Substitutions in an antibody Fv against a RelE/ParE family toxin

This site asks a binder to satisfy exposed backbone, pair with closely spaced acidic and basic side chains, and cover a hydrophobic patch, all at once. It belongs to a RelE/ParE family toxin from a type II toxin-antitoxin system of Mucilaginibacter. All structures here, and all gains, losses and neutral effects, are computational estimates, not measurements.

Target sequence: MSFEFRTIPNFDRELKKLAKKYPSIKQDVSELAKSLIENPFQGESLSKNCFKVRMKITSKMAGKSGGSRVITCVKVLKERITLVSIYDKSDMENISDNFLDQVLADNGLIYTSL

Starting Fv: VH: QVQLVQSGAEVKKPGESVKVSCKASGYTFTSYQIHWVRQAPGQGLEWMGWINNQLDLDQYNEKFKGRVTITADKSTSTAYMELSSLRSEDTAVYYCARKDFPIFYWGQGTTVTVSS VL: DIQMTQSPSSLSASVGDRVTITCKASQNIGNFIAWYQQKPGKAPKLLISSYSALVSGVPSRFSGSGSGTDFTLTISSLQPEDFATYFCQQRYSQSLTFGQGTKVEIK

Modelled complex:
Amino acid sequence: MSFEFRTIPNFDRELKKLAKKYPSIKQDVSELAKSLIENPFQGESLSKNCFKVRMKITSKMAGKSGGSRVITCVKVLKERITLVSIYDKSDMENISDNFLDQVLADNGLIYTSL
Amino acid sequence: QVQLVQSGAEVKKPGESVKVSCKASGYTFTSYQIHWVRQAPGQGLEWMGWINNQLDLDQYNEKFKGRVTITADKSTSTAYMELSSLRSEDTAVYYCARKDFPIFYWGQGTTVTVSS
Amino acid sequence: DIQMTQSPSSLSASVGDRVTITCKASQNIGNFIAWYQQKPGKAPKLLISSYSALVSGVPSRFSGSGSGTDFTLTISSLQPEDFATYFCQQRYSQSLTFGQGTKVEIK
Repeated sequence: MSFEFRTIPNFDRELKKLAKKYPSIKQDVSELAKSLIENPFQGESLSKNCFKVRMKITSKMAGKSGGSRVITCVKVLKERITLVSIYDKSDMENISDNFLDQVLADNGLIYTSL
Repeated sequence: QVQLVQSGAEVKKPGESVKVSCKASGYTFTSYQIHWVRQAPGQGLEWMGWINNQLDLDQYNEKFKGRVTITADKSTSTAYMELSSLRSEDTAVYYCARKDFPIFYWGQGTTVTVSS
Repeated sequence: DIQMTQSPSSLSASVGDRVTITCKASQNIGNFIAWYQQKPGKAPKLLISSYSALVSGVPSRFSGSGSGTDFTLTISSLQPEDFATYFCQQRYSQSLTFGQGTKVEIK
């Protein structure tokens, strides 16, 4: 799929915080983006056009639980993938529905079929 | 208002390099990818590649891999395309473009002429 | 790379004619095709985007059809301002290849 990538201020803030802890995280996100080019809809469906995608944190010690989660919003008719949120699985298992709804609304990504 | 303003026309000899600039205004530069497309005289459009500065990601048309480098300077909101080892068949109008569904915003084009 | 093959390379038609231009993809691209109009000395203008979506402000005489590998741009009643070259573009892969173009001339 010929989708363009976007990030929003929430994602950028979260990535910056994680980058202080994990020097690899920005490159890990770039590798995830390459995978999303091949499969834009990967991960667990959360609600209309949003997905929770697992991402390994390369600089995290081997044998530690989980990597990170990246929340995507895929707009087929806009040919766009927006990276909405990123979090360490150690800090949070699931993003709250209220938080996700607010972040989507604040960025004009409110629920649409396509 | 979105604008993409490109550098002026270039005349080059075979074997030289050319670097075309594309200054963006009217939007948040880092929020959109910049594409480069060329059109040889009397011929179709040929996509060269794109850059995404938010994700440190780029993609190139395989035909141009090894000869083309696409870069951007966030502080000046300017994208660049450099094509090396120029040949006469590289004579074309080079466009930068930004996609914003449903349209692309295009630069005015930069004519590059490669002649001996 | 996904090759896009347009036909015909040129055509002549009269005002009011129905004009069709075809584009064949070298692999299945679903509905991820776009159509552009280009006039001499100008940058291309998008007419139809993926899923045959007509761009706002483009006259309704332009329509796109097809899926998979075979696609058609139709101009239902050719107008004098439609004299131009038309390109298809696949939007399935990031390489974004274009067809070679179809020049439409008014008789």

Numbering is sequential along each chain, not by an antibody scheme. Each mutant is built on and compared with the reference, the best design so far, which is initially the starting Fv.

In that design, VH Q33 and VH N52 hydrogen-bond to the backbone of target F5, a strand residue that VH L55 and VH L57 also pack against. CDR-L3 binds the backbone of target M1, S2 and F3, while VH K99 and VL R91 form salt bridges with target E79.

Predicted binding by the VL S50N, VL R91D mutant trails that of the reference. Both original residues engage target E79, the serine by a hydrogen bond and the arginine by a salt bridge. The mutant has no reliable pose, but an aspartate would plausibly repel that glutamate.

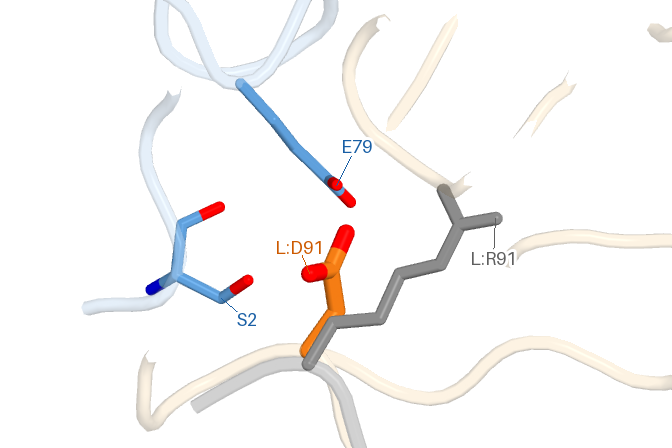
VL R91D overlaid on the reference pose near target S2 and E79, with the old side chain gray, the new one orange and target residues blue. Here and below, any dashes link polar atoms that lie close in one sampled model; some don't hold up in repeat predictions, and the text doesn't count them.

VH Q33T with VL S50F is predicted to make a worse binder. The glutamine lies against target E4 and bonds to the target F5 backbone. Threonine may be too short for this, and phenylalanine cannot replace the serine's bond to target E79. The mutant cannot be placed confidently, and either substitution could be responsible.

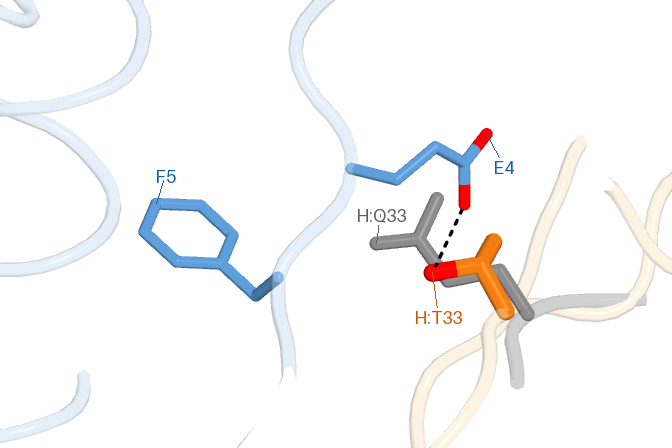
VH Q33T beside target E4 and F5.

Relative to the reference, VH L55V with VL L96H is expected to bind worse. VH L55 rests against target F5 and L83, whereas VL L96 only grazes target S2. Valine may underfill the hydrophobic patch, although the new pose is uncertain and the histidine may contribute.

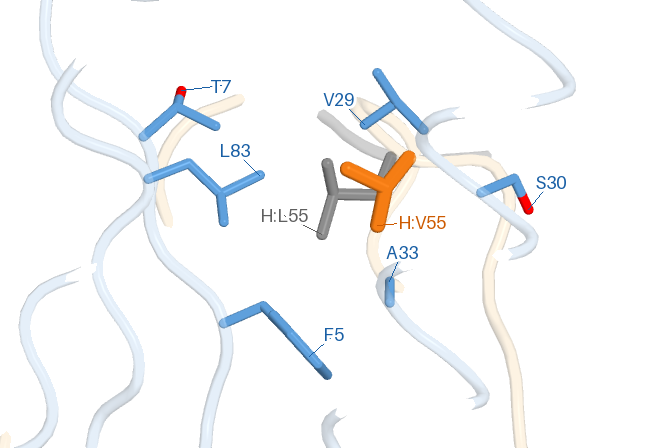
VH L55V among target F5, S30, A33 and L83.

Modelled binding with VH Y32D and VL Y92F falls short of the reference. VH Y32 lies against target R6, and VL Y92 bonds to target M1 and S2 through its backbone, which phenylalanine retains. That makes the lost VH ring the likelier cause, though there is no dependable pose to confirm it.

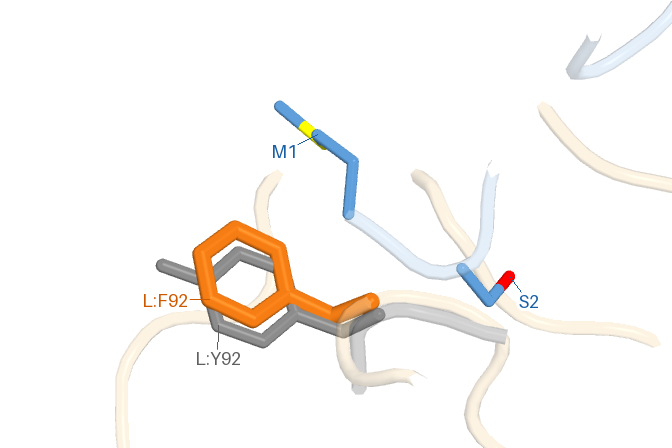
VL Y92F beside target M1 and S2.

VH Y32K alone is computed to give a poorer binder. It replaces the ring next to target R6 with a flexible, positive side chain. The resulting geometry is unresolved, but lost packing and charge repulsion are both reasonable explanations.

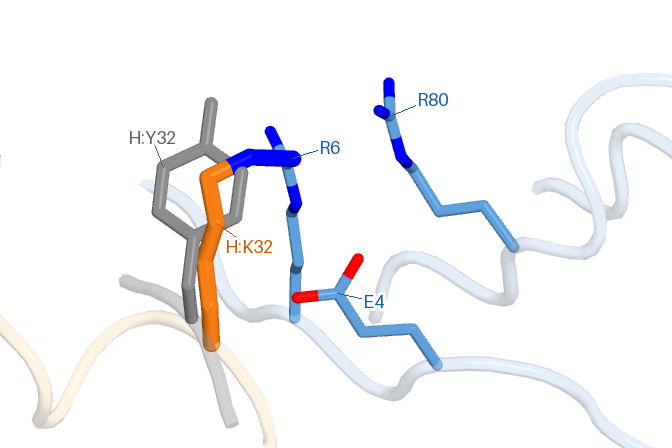
VH Y32K near target E4, R6 and R80.

Compared with the reference, VL S93E is predicted to bind less well. The serine only brushes target S2, and the mutant has no trustworthy pose, so the contacts do not explain the result.

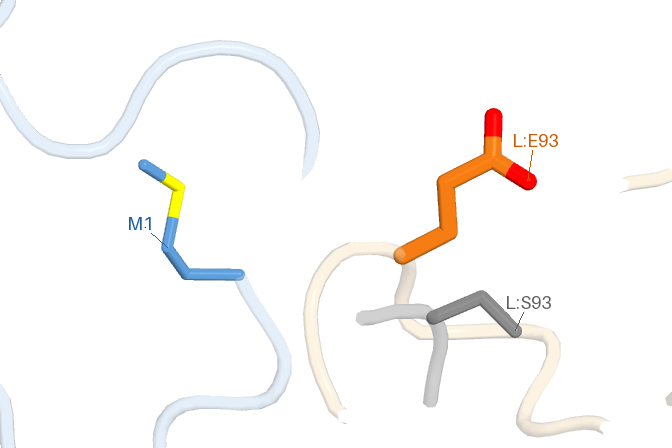
VL S93E near target M1.

Computed binding by VH Y32G lags behind that of the reference. Glycine removes the ring that meets target R6 without adding charge. Although the pose is uncertain, this suggests that losing the ring is costly in itself, perhaps partly because the loop loosens.

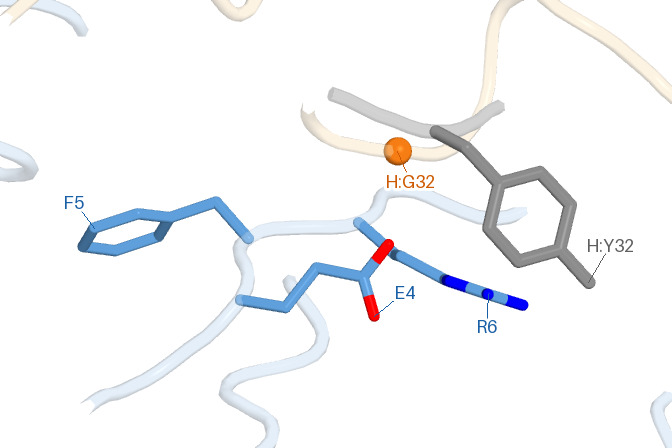
VH Y32G near target E4, F5 and R6.

VH L55M with VL Q94D is expected to be a weaker binder. The leucine covers target F5 and L83, and the glutamine bonds to the backbone of target M1 and F3. Methionine is more flexible than leucine, and an aspartate side chain cannot donate hydrogen bonds. Either could matter, and the model settles on no clear arrangement.

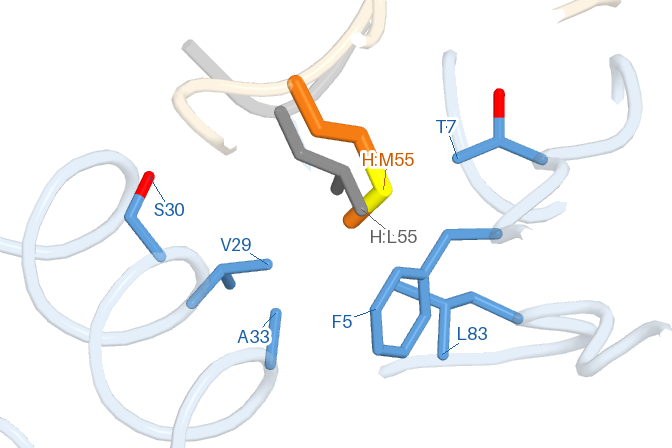
VH L55M overlaid on the reference pose near target F5, S30 and L83.

Against the reference, VH N52R is modelled as binding worse. The small amide of asparagine bonds to the target F5 backbone. Arginine is probably too long for such a close approach, though its position cannot be established.

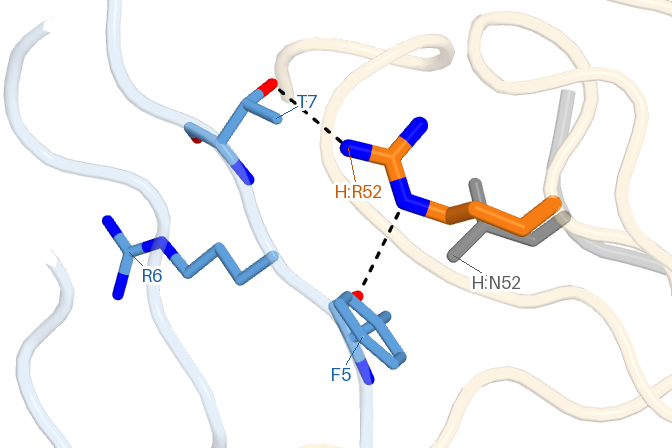
VH N52R beside target F5, R6 and T7.

Predicted binding by the VH Y32W, VH Q54K mutant surpasses that of the reference. The lysine loses the glutamine's hydrogen bond to target T7 but still packs there, and it adds a salt bridge with target D12. The tryptophan makes no steady target contact, where tyrosine met target R6. The new charge pair is a plausible source of the gain, but neither substitution is tested alone. Both are carried forward in the new reference.

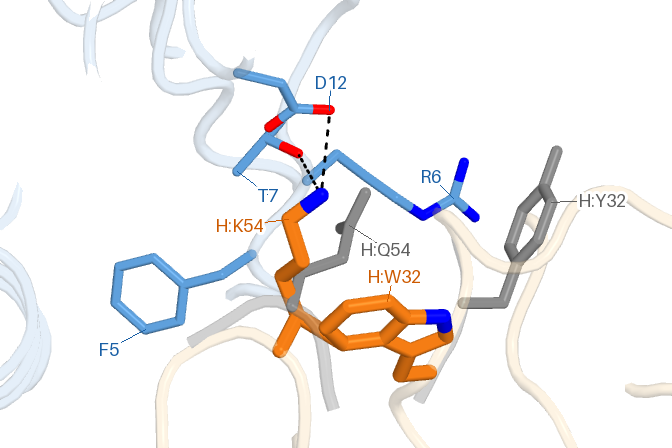
VH Q54K and VH Y32W with target F5, R6, T7 and D12.

VH L55M with VH K99Y is computed to be a far worse binder. VH K99 bonds to the target S2 backbone, lies against target E4 and pairs with target E79. Tyrosine removes a positive charge from this acidic area, while methionine again alters the side chain over target F5. No reliable pose emerges to separate the effects.

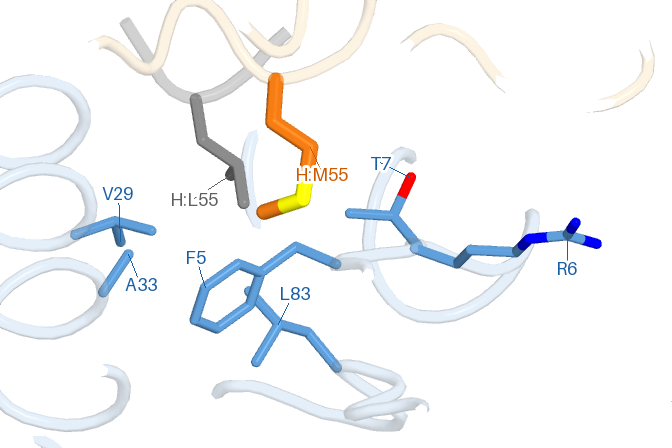
VH L55M among target F5, V29, A33 and L83.

Relative to the reference, VH R98S is predicted to bind about the same. The arginine sits near the like charge of target R6, and the serine has no lasting target contact. Relieving that apparent repulsion seems to buy little, and the substitution is not kept.

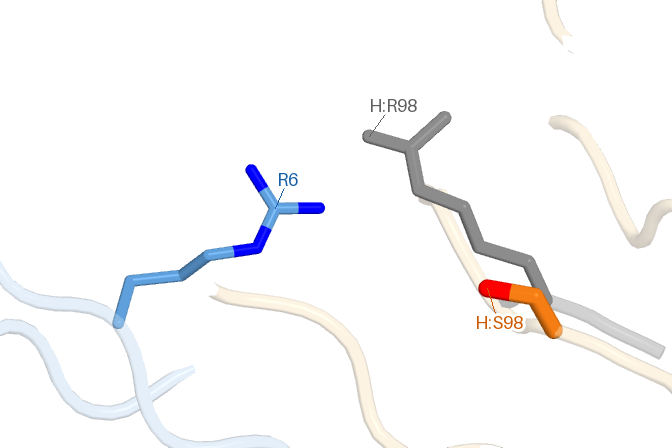
VH R98S near target R6.

Modelled binding by VH W50I falls far below that of the reference. The tryptophan lies against I37 on a target helix, and the mutant cannot be positioned with confidence. Since isoleucine is also hydrophobic, the size and flat shape of the indole probably matter, either for that contact or for supporting nearby loops.

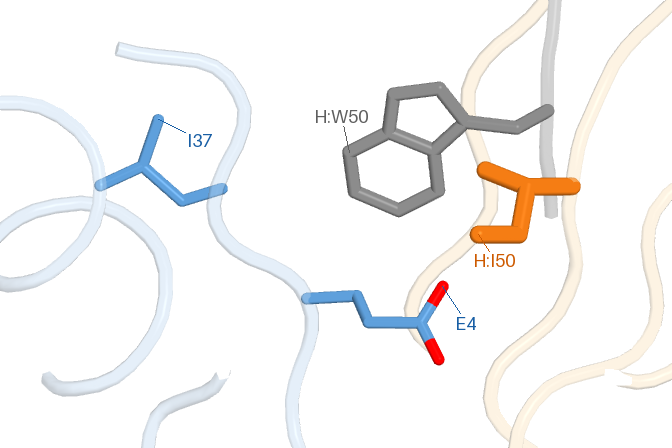
VH W50I with target E4 and I37.

VH S31Y with VH Q33K is expected to give a much poorer binder. The serine scarcely reaches target R6, while the glutamine contacts target E4 and the target F5 backbone. Lysine might seem suited to the glutamate, but a lost backbone bond or the bulk of tyrosine could outweigh that. The new contacts are undetermined.

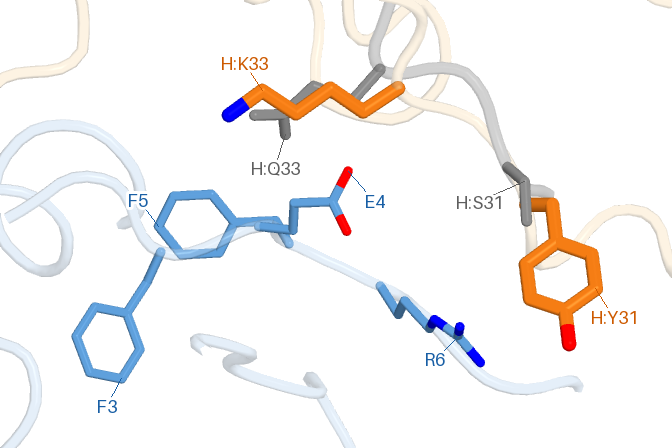
VH Q33K and VH S31Y along target F3, E4, F5 and R6.

Compared with the reference, VH K99R with VL L96V is predicted to bind far better. Arginine keeps the bond to the target S2 backbone and forms salt bridges with both target E4 and E79, where lysine pairs only with the latter. Valine, like leucine, just skims target S2. Elsewhere, VH S31 and VH Q33 gain backbone hydrogen bonds and VH Q59 meets target I37, while VL loses some contacts with target S2 and E79. The broad guanidinium group plausibly suits the two carboxylates, though the valine may contribute. Both substitutions enter the reference.

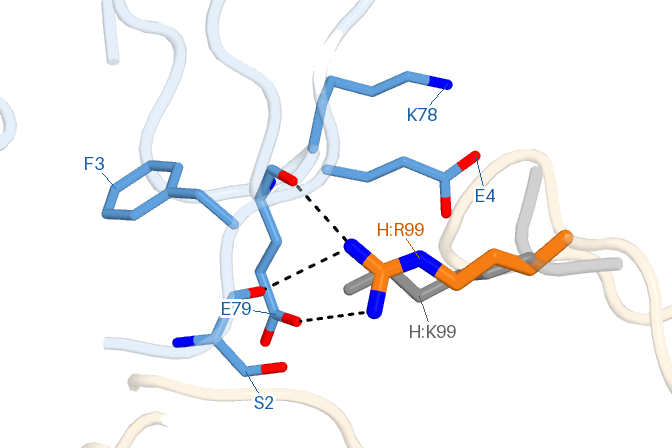
VH K99R with target S2, E4 and E79.

Computed binding by VH W32L is far weaker than that of the reference. In this reference the tryptophan does pack against target R6, whereas leucine holds no steady contact. VH S31 and VH Q33 lose hydrogen bonds to the target strand, and gains such as a salt bridge from VH D100 to target R6 do not appear to compensate. A large ring may help hold CDR-H1 in shape.

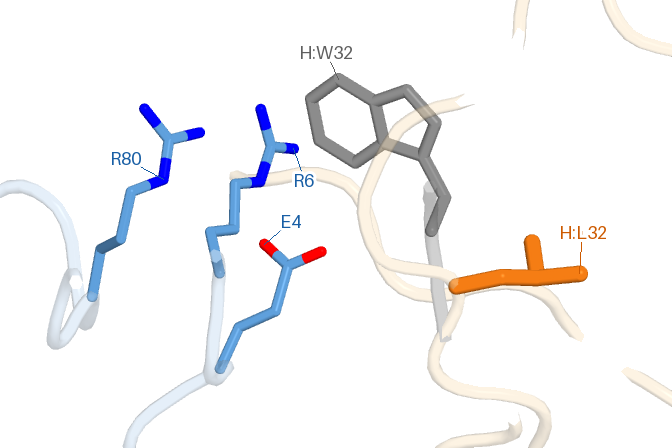
VH W32L near target E4, R6 and R80.

VH F101G is predicted to make a better binder. Phenylalanine lies against target K78 and E79 and bonds to the former through its backbone, whereas the glycine backbone bonds to target E4. VH T30 and VH S31 gain hydrogen bonds to target R6 and E4 respectively, and VH L57 reaches target I37. VH W32 leaves target R6, and VH S31 and VH Q33 lose backbone bonds. Removing the ring may let the loops settle differently against the strand. The substitution is kept.

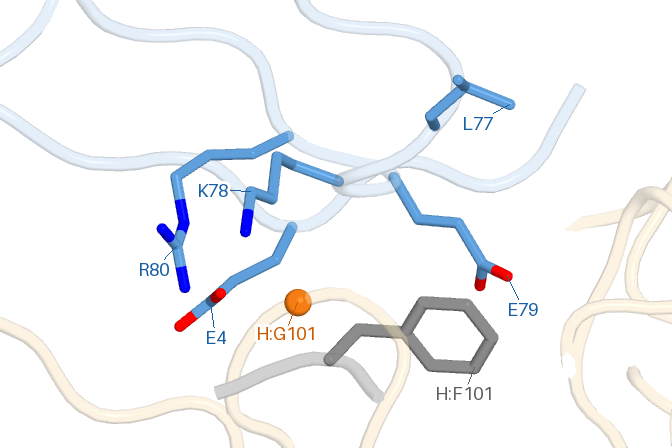
VH F101G with target E4, K78 and E79.

The best design overall carries VH Y32W, Q54K, K99R and F101G together with VL L96V. It is predicted to bind far better than the starting Fv, and its interface is modelled with confidence.

Final Fv: VH: QVQLVQSGAEVKKPGESVKVSCKASGYTFTSWQIHWVRQAPGQGLEWMGWINNKLDLDQYNEKFKGRVTITADKSTSTAYMELSSLRSEDTAVYYCARRDGPIFYWGQGTTVTVSS VL: DIQMTQSPSSLSASVGDRVTITCKASQNIGNFIAWYQQKPGKAPKLLISSYSALVSGVPSRFSGSGSGTDFTLTISSLQPEDFATYFCQQRYSQSVTFGQGTKVEIK

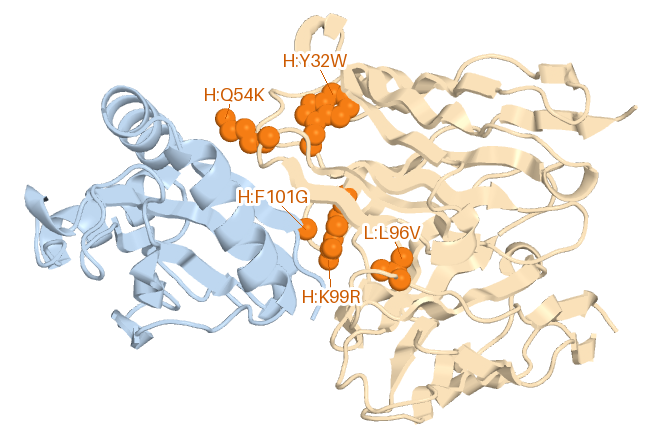
The final complex, with the target pale blue, the binder pale orange and side chains that differ from the start as orange spheres.

For this target, the predictions favor positive side chains facing the acidic residues: arginine at VH 99 and VL 91 for target E79, and lysine at VH 54 for target D12. Over the hydrophobic patch of target F5, I37 and L83, they favor tryptophan at VH 50 and leucine at VH 55, accompanied by VH L57. The exposed target backbone is served by a compact asparagine at VH 52 and by the CDR-L3 backbone. The evidence for VH 54, VH 55, VH 99 and VL 91 comes only from paired substitutions.

The predictions also favor an aromatic ring at VH 32, even though it does not always touch the target, and glycine over phenylalanine at VH 101. They argue against small or aliphatic replacements for the rings at VH 32 and VH 50, a long charged side chain at VH 52, and acidic substitutions in CDR-L3.